Student: The target is ribosomal protein bL21 from Granulibacter bethesdensis, part of the large subunit. Its sequence is: MFAVIRTGGKQYRVTPNAVLKVEKLEAEPGSTITFTDVLAVGGEGNLTIGAPVVAGASVTATVIAQDRLDKIVVFKKRRRQNSRRKNGHRQHVTVLRVGDIVAA

The starting binder is a nanobody, numbered sequentially: QVQLVEYGGGSVQAGGYLRLSCVASGSDDSIYYGGWYRQAPGKERELVASIYGRDITEYADSVKGRFTISRDNAKNTVYLQMNSLKPEDTAVYYCAALGRGEIGEQYWGQGTQVTVSS

This is the structural model for those sequences.
């Protein structure tokens, strides 16, 4: 089972117990966040697409850290022609562990 | 594109040991999060062990005291030392990792079979 959630203007494909980094959310490590902005839920050959969200669906996640990305200079060298990164800027992020996906 | 490859799976008798390795390639980024998951036939995939931040580790209750997760960022590798193996540990083991310079979802390996016979 997976879901697509939207937070911070970005979309993320998530599965139970998986870890992701998202743009900063205001929550303390150890707390639980519930995402209701669920754009899709799927798995085992089924797919439900929201219009724009899947009504009644939700995803819980636990905050495991509040952090900043490392500089991405090395990661961007192959893409210098299309790079929009700024030297020295480290994006603030929230590190999450996905809990339950409720399909409505 | 980051790729994760698991090594060290195989068959072993109960009470034995195995060491799994997960090598990340396709990026110069350091490993921030490393995880090991497993899935036995007919069961949901479960978290076995994770390591993140400054070596904060977490373990499933069923493996505490028997399994140890570690990482070596000089080699872009995450390890799972599995001691005192039980038939119940039989599963496909999947590595997961996420770098320090990335936003987004963790990467997954293809999995390696571990079989523990009595």
């Amino acid at each position: 089972m997976f879901a697509v959630i939207r937070t911070g203007g970005k979309q993320y494909r998530v599965t139970p117990n998986a870890v992701l980094k998202v743009e900063k959310l205001e929550a303390e490590p150890g707390s639980t966040i519930t995402f209701t902005d669920v754009l899709a839920v799927g798995g085992e050959g089924n797919l439900t697409i929201g219009a724009p969200v899947v009504a009644g669906a939700s995803v819980t996640a636990t905050v495991i850290a509040q952090d900043r990305l490392d500089k991405i200079v090395v990661f961007k060298k192959r893409r210098r022609q299309n790079s929009r990164r700024k030297n020295g800027h480290r994006q603030h992020v929230t590190v999450l562990r996905v809990g339950d996906i409720v399909a409505a | 594109q980051v790729q994760l490859v698991e090594y060290g799976g195989g068959s072993v008798q109960a009470g034995g040991y195995l060491r799994l390795s997960c090598v990340a390639s396709g990026s110069d980024d350091s490993i921030y999060y490393g995880g090991w998951y497993r899935q036995a036939p007919g069961k949901e995939r479960e978290l076995v062990a994770s390591i993140y931040g400054r070596d904060i580790t977490e373990y499933a209750d069923s493996v505490k005291g028997r399994f140890t997760i570690s990482r070596d960022n000089a080699k872009n590798t995450v390890y799972l030392q599995m001691n005192s193996l039980k038939p119940e540990d039989t599963a496909v083991y999947y590595c997961a990792a996420l770098g320090r310079g990335e936003i987004g979802e963790q990467y997954w390996g293809q999995g390696t079979q571990v079989t523990v016979s009595s």

Where is the site?

Tutor: Mostly on target strands bearing Y12, N17 to E23, I64, V95 and R97, plus a loop holding D70. All structures and binding changes here are computed, not measured.

Student: Round 1 is E102D in CDR3, where glutamate grazes target K21 and L69. Does it compromise recognition?

Tutor: No, predicted recognition is essentially unaffected, so the parent sequence stays. Aspartate keeps the charge and the same glancing contact.

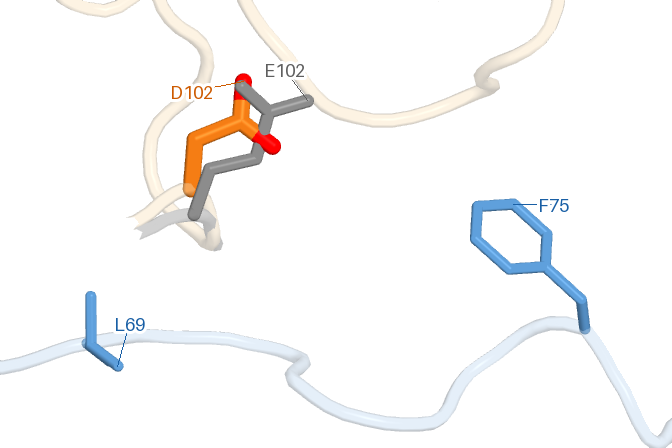
E102D near target L69 and F75, with the old side chain gray, the new one orange and target residues blue. In every panel, a dashed line is a polar contact in that particular model; the text follows the consensus of the predictions, so the two can differ.

Student: Round 2 is G101N. This CDR3 glycine only brushes target L69 and D70. Does the target get a stronger partner?

Tutor: Yes, a stronger one is predicted, and it becomes the parent sequence. Asparagine packs against target D70 and hydrogen-bonds to its side chain and backbone, probably anchoring CDR3 where glycine offered little.

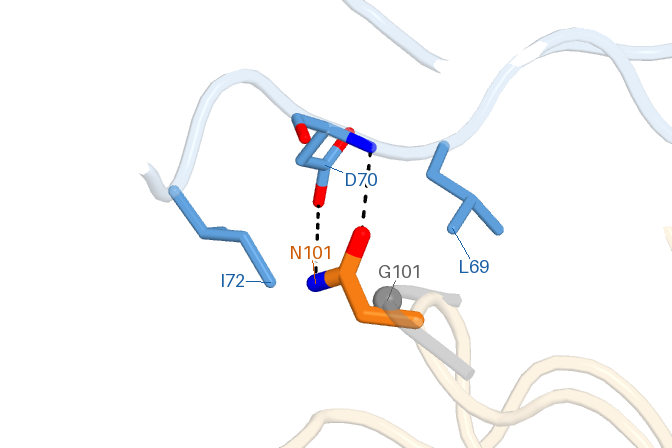
G101N with target L69, D70 and I72.

Student: Round 3 combines Y32I, R100K and Q106W. In CDR1, Y32 rests on target V95. In CDR3, R100 forms salt bridges with target D67 and D70, and Q106 hydrogen-bonds to target V19's backbone. How would affinity compare?

Tutor: Predicted affinity is far lower. No reliable pose emerges, so I cannot single out a mutation.

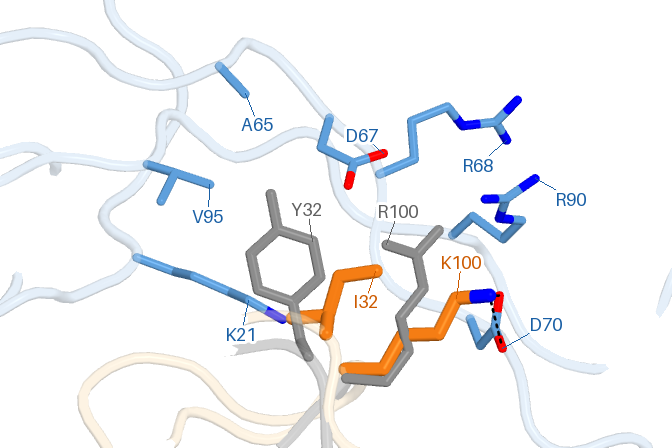
R100K and Y32I with target K21, D67, D70 and V95.

Student: Round 4 is S30P, at a CDR1 serine without lasting target contact. What happens to complex formation?

Tutor: It is predicted to be about unchanged. Proline also stays clear of the target and is not kept.

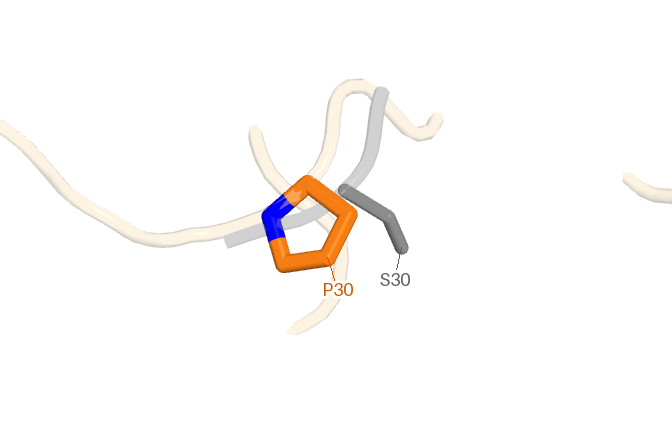
S30P, with no target residue close enough to draw.

Student: Round 5 is D55G, at a CDR2 aspartate also lacking steady contact. Is recognition compromised?

Tutor: No, it looks unaffected in the prediction. Glycine makes no steady contact either, and the parent sequence stands.

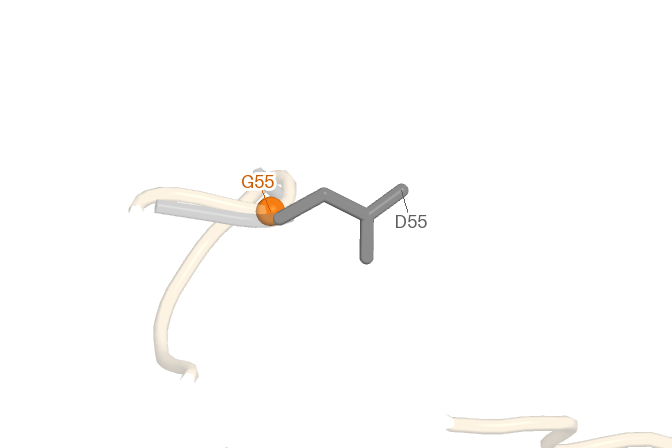
D55G, with no target residue near enough to show.

Student: Round 6 brings Y52W, G99L and E105V. In CDR2, Y52 packs against target I64. In CDR3, G99's backbone bonds to target K21, while E105 touches target V14 and A18 and hydrogen-bonds to T15. Is this a stronger partner?

Tutor: Yes, it is predicted to be, and all three enter the parent sequence. W52 and L99 preserve the old contacts, while V105 settles against target Y12 and L20. Burying a nonpolar side chain there plausibly helps. Binder S50 and E58 also regain bonds to target R97, but no mutation can take sole credit.

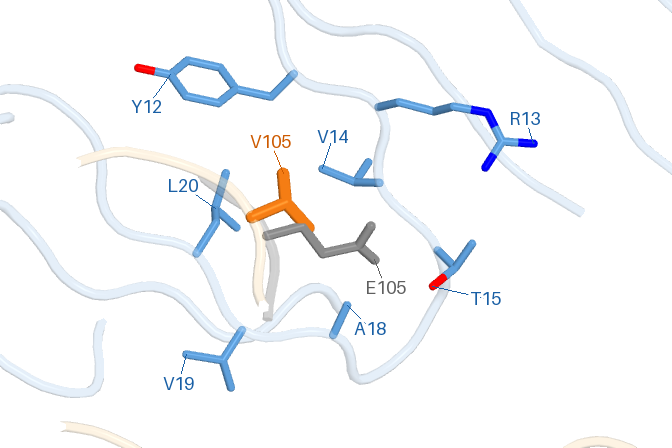
E105V with target Y12, V14, T15, A18 and L20.

Student: Round 7 has Y33F, L98R and I103L. CDR1's Y33 lies on target V19. In CDR3, L98 lies on target V19 and L20, and I103 on target Y12 and V93. How would affinity compare?

Tutor: It is predicted to fall sharply, with no dependable pose. Arginine's charge may suit that nonpolar patch poorly, though the mutations cannot be separated here.

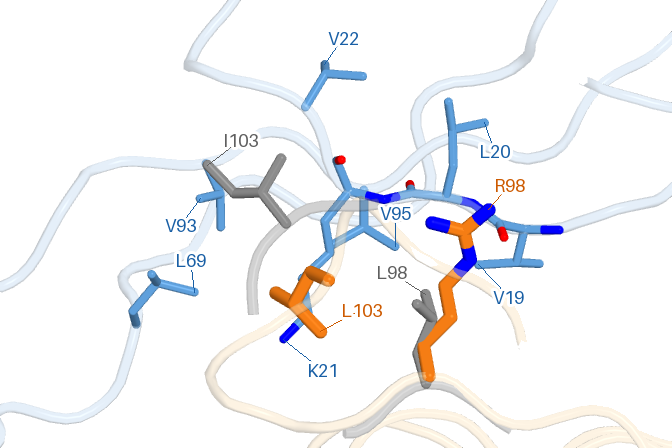
I103L and L98R overlaid on the parent's pose, with target V19, L20, V22 and V93.

Student: Round 8 is E58W, N101H and Q106V. CDR2's E58 pairs with target R97, N101 bonds to target D70's backbone, and Q106 contacts target A18 and V19. What is the outlook for complex formation?

Tutor: It is predicted to be strongly disfavored. W58 loses the salt bridge, H101 bonds to target D70's side chain instead of its backbone, and V106 gives up target A18 and some hydrogen bonding to V19. Any of these could contribute.

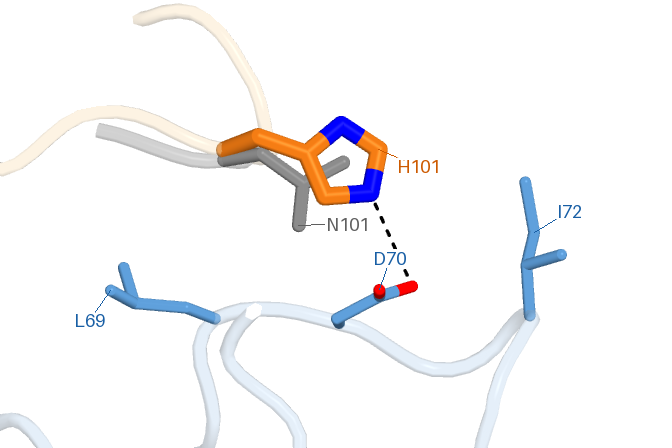
N101H with target L69, D70 and I72.

Student: Round 9 is L98F alone, replacing the leucine on target V19 and L20. Does recognition suffer?

Tutor: Yes, severely, according to the prediction. Phenylalanine keeps those contacts and adds target K21, so lost contact is not the explanation. The rigid ring may fit this spot less well than leucine.

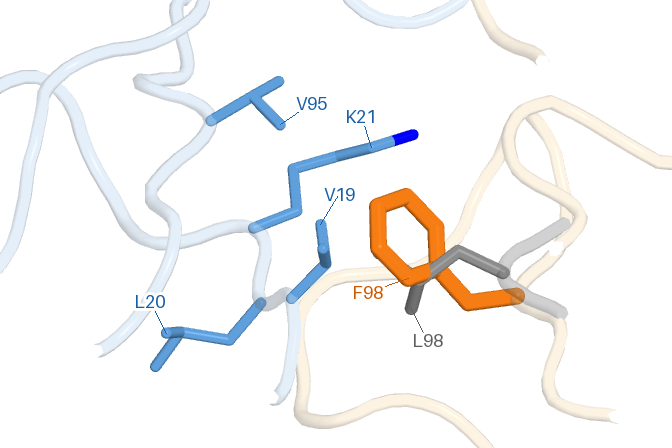
L98F with target V19, L20, K21 and V95.

Student: Round 10 combines Y33S, L99G and R100F. Y33 touches target V19, the backbones of L99 and R100 bond to target K21, and R100 pairs with target D70. Is the partner stronger?

Tutor: No, it is predicted to be far weaker, and no trustworthy pose forms. Losing Y33's ring could matter, but that is a guess.

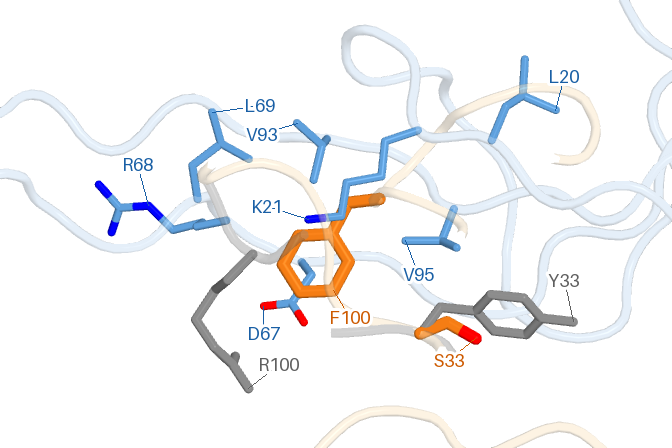
R100F and Y33S overlaid on the parent's pose, with target L20, K21, D67 and V95.

Student: Round 11 is Y32R, Y33H and L99F. Y32 packs against target K21 and V95 and bonds to D67. Y33 touches target V19, and L99's backbone holds target K21. Where would affinity land?

Tutor: Far below the parent sequence, the model predicts. F99 keeps the backbone bond and R32 forms a salt bridge with target D67, but both tyrosines' packing disappears. The charge pair probably cannot replace it.

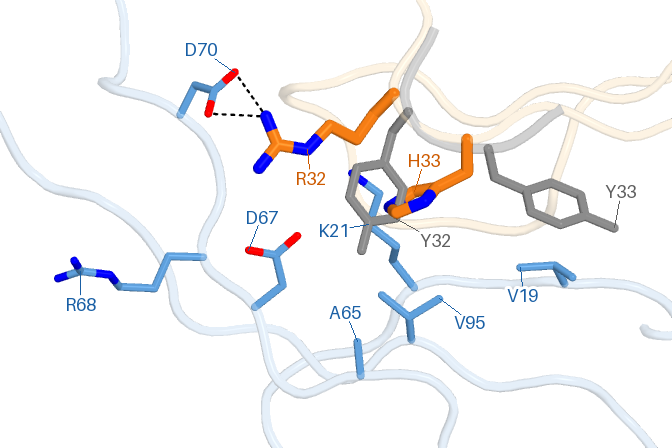
Y32R and Y33H with target V19, K21, D67 and V95.

Student: Round 12 tries S30P on the current parent sequence, where serine still lacks steady contact. What do you predict for complex formation?

Tutor: Little change, so it is not kept. Proline again sits away from the target.

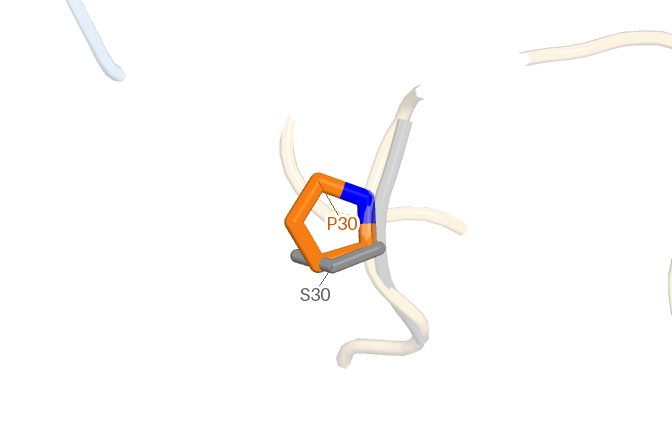
S30P, with no target residue within drawing range.

Student: Round 13 is Y33F alone, removing the hydroxyl from the ring on target V19. Does it compromise recognition?

Tutor: Yes, predicted recognition is worse. The ring still meets target V19, while binder S50 loses its bond to target R97. The hydroxyl had no steady bond to the target, so its role may be indirect.

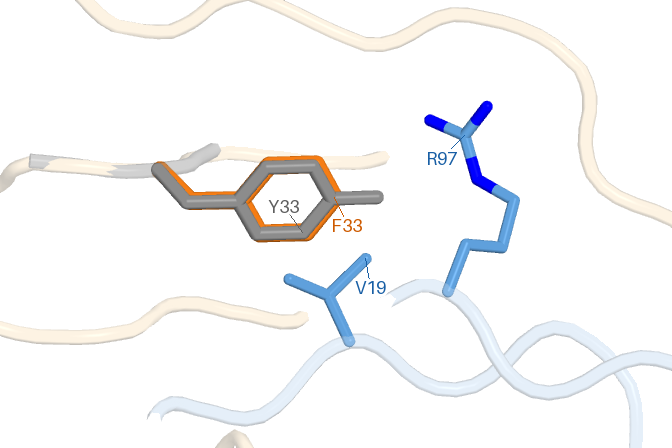
Y33F with target V19 and R97.

Student: Round 14 is E58Q, R100G and N101R. E58 pairs with target R97, while R100 and N101 both engage target D70. Does this make a stronger partner?

Tutor: No, an equivalent one is predicted, and the parent sequence stays. Both salt bridges vanish, but G100 bonds to target K21 and D70 through its backbone, and R101 packs against target D70 and I72. Either those bridges matter little or the new contacts compensate.

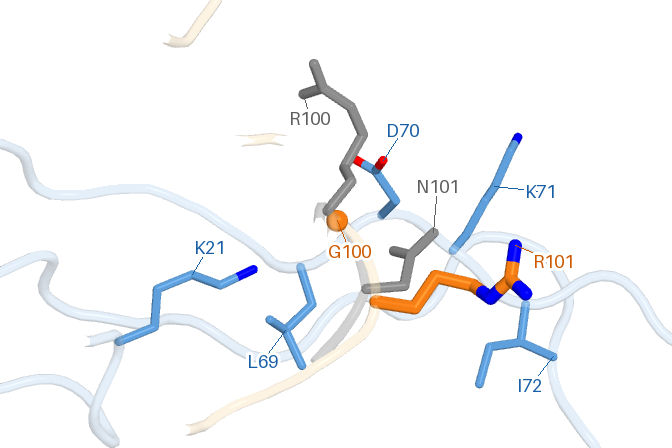
N101R and R100G with target K21, D70 and I72.

Student: Round 15 has L99N, R100F and V105P. The backbones of L99 and R100 hold target K21, R100 pairs with target D70, and V105 rests on target Y12 and L20. How would affinity compare?

Tutor: Much lower affinity is predicted, without a credible pose. Proline might distort the backbone between binder G104 and Q106, which both bond to the target strand, though the other mutations could be responsible.

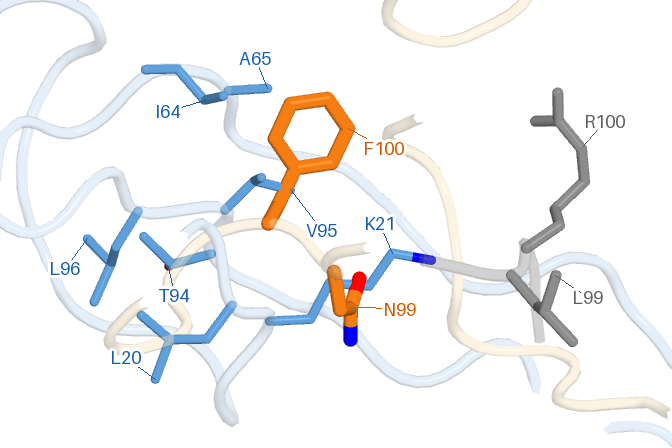
R100F and L99N overlaid on the parent's pose, with target L20, K21, I64 and V95.

Student: Round 16 is R100H alone, replacing the arginine paired with target D70. How does complex formation respond?

Tutor: It is predicted to be unaffected, and the mutation is not kept. Histidine retains the backbone bond to target K21 and the packing on D70, suggesting the salt bridge is dispensable.

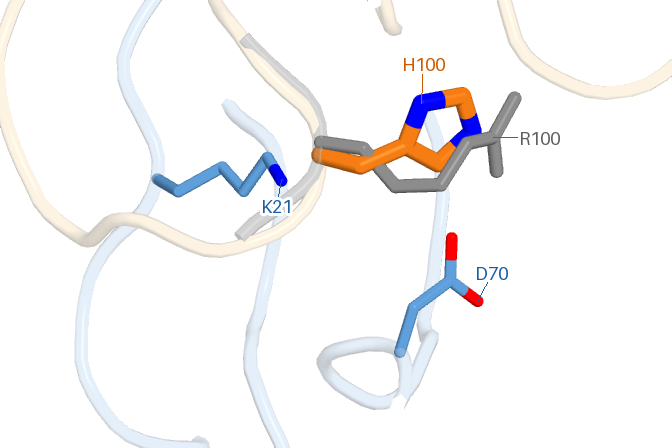
R100H with target K21 and D70.

Student: Round 17 tries D55G on the current parent sequence, where aspartate still has no steady contact. Is recognition compromised?

Tutor: No, predicted recognition improves, making this the parent sequence. G55 makes no steady contact itself, but binder W52 now also reaches target V19 and V95, and binder L47 meets target N17. Glycine may let CDR2 settle around the tryptophan, which was absent in round 5.

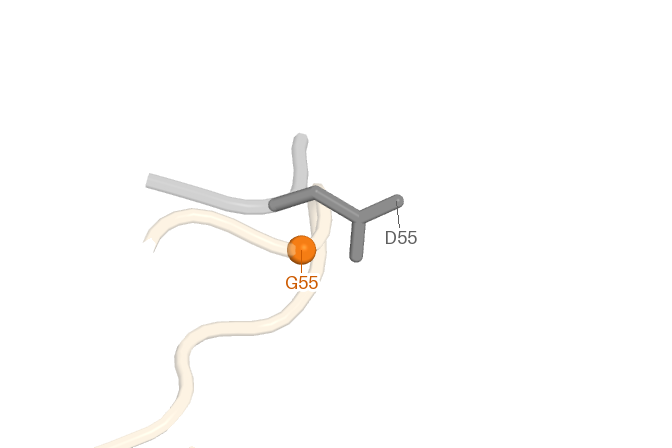
D55G, with no target residue close enough to appear.

Student: Which design is best overall?

Tutor: That one, carrying Y52W, D55G, G99L, G101N and E105V. It is predicted to bind far better than the start: QVQLVEYGGGSVQAGGYLRLSCVASGSDDSIYYGGWYRQAPGKERELVASIWGRGITEYADSVKGRFTISRDNAKNTVYLQMNSLKPEDTAVYYCAALLRNEIGVQYWGQGTQVTVSS

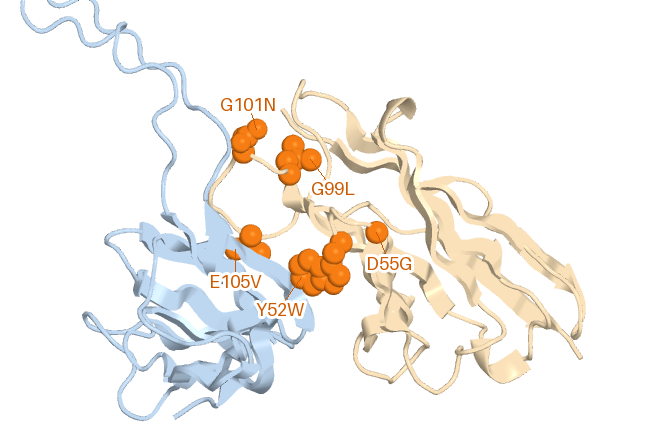
The final complex, with the target pale blue, the binder pale orange and side chains differing from the start as orange spheres.

Student: What does this target want from a binder?

Tutor: The predictions favor a CDR3 whose backbone hydrogen-bonds along the target strand, from binder positions 99, 100 and 104 to K21 and from 106 to V19. Around that, they favor nonpolar packing: binder L98 on target V19 to K21, I103 against target Y12 and V93, and V105 on target Y12 and L20. They also favor tyrosines at binder 32 and 33, and W52, helped by G55, over target V19, I64 and V95.

At the edges, binder N101 suits target D70, while binder S50 and E58 meet target R97, though salt bridges look negotiable. Binder positions 30, 100 and 102 tolerate some change. The predictions argue against phenylalanine at 98 or 33 and, less certainly, against charge at 98, proline at 105, or trading CDR1's aromatic packing for a salt bridge.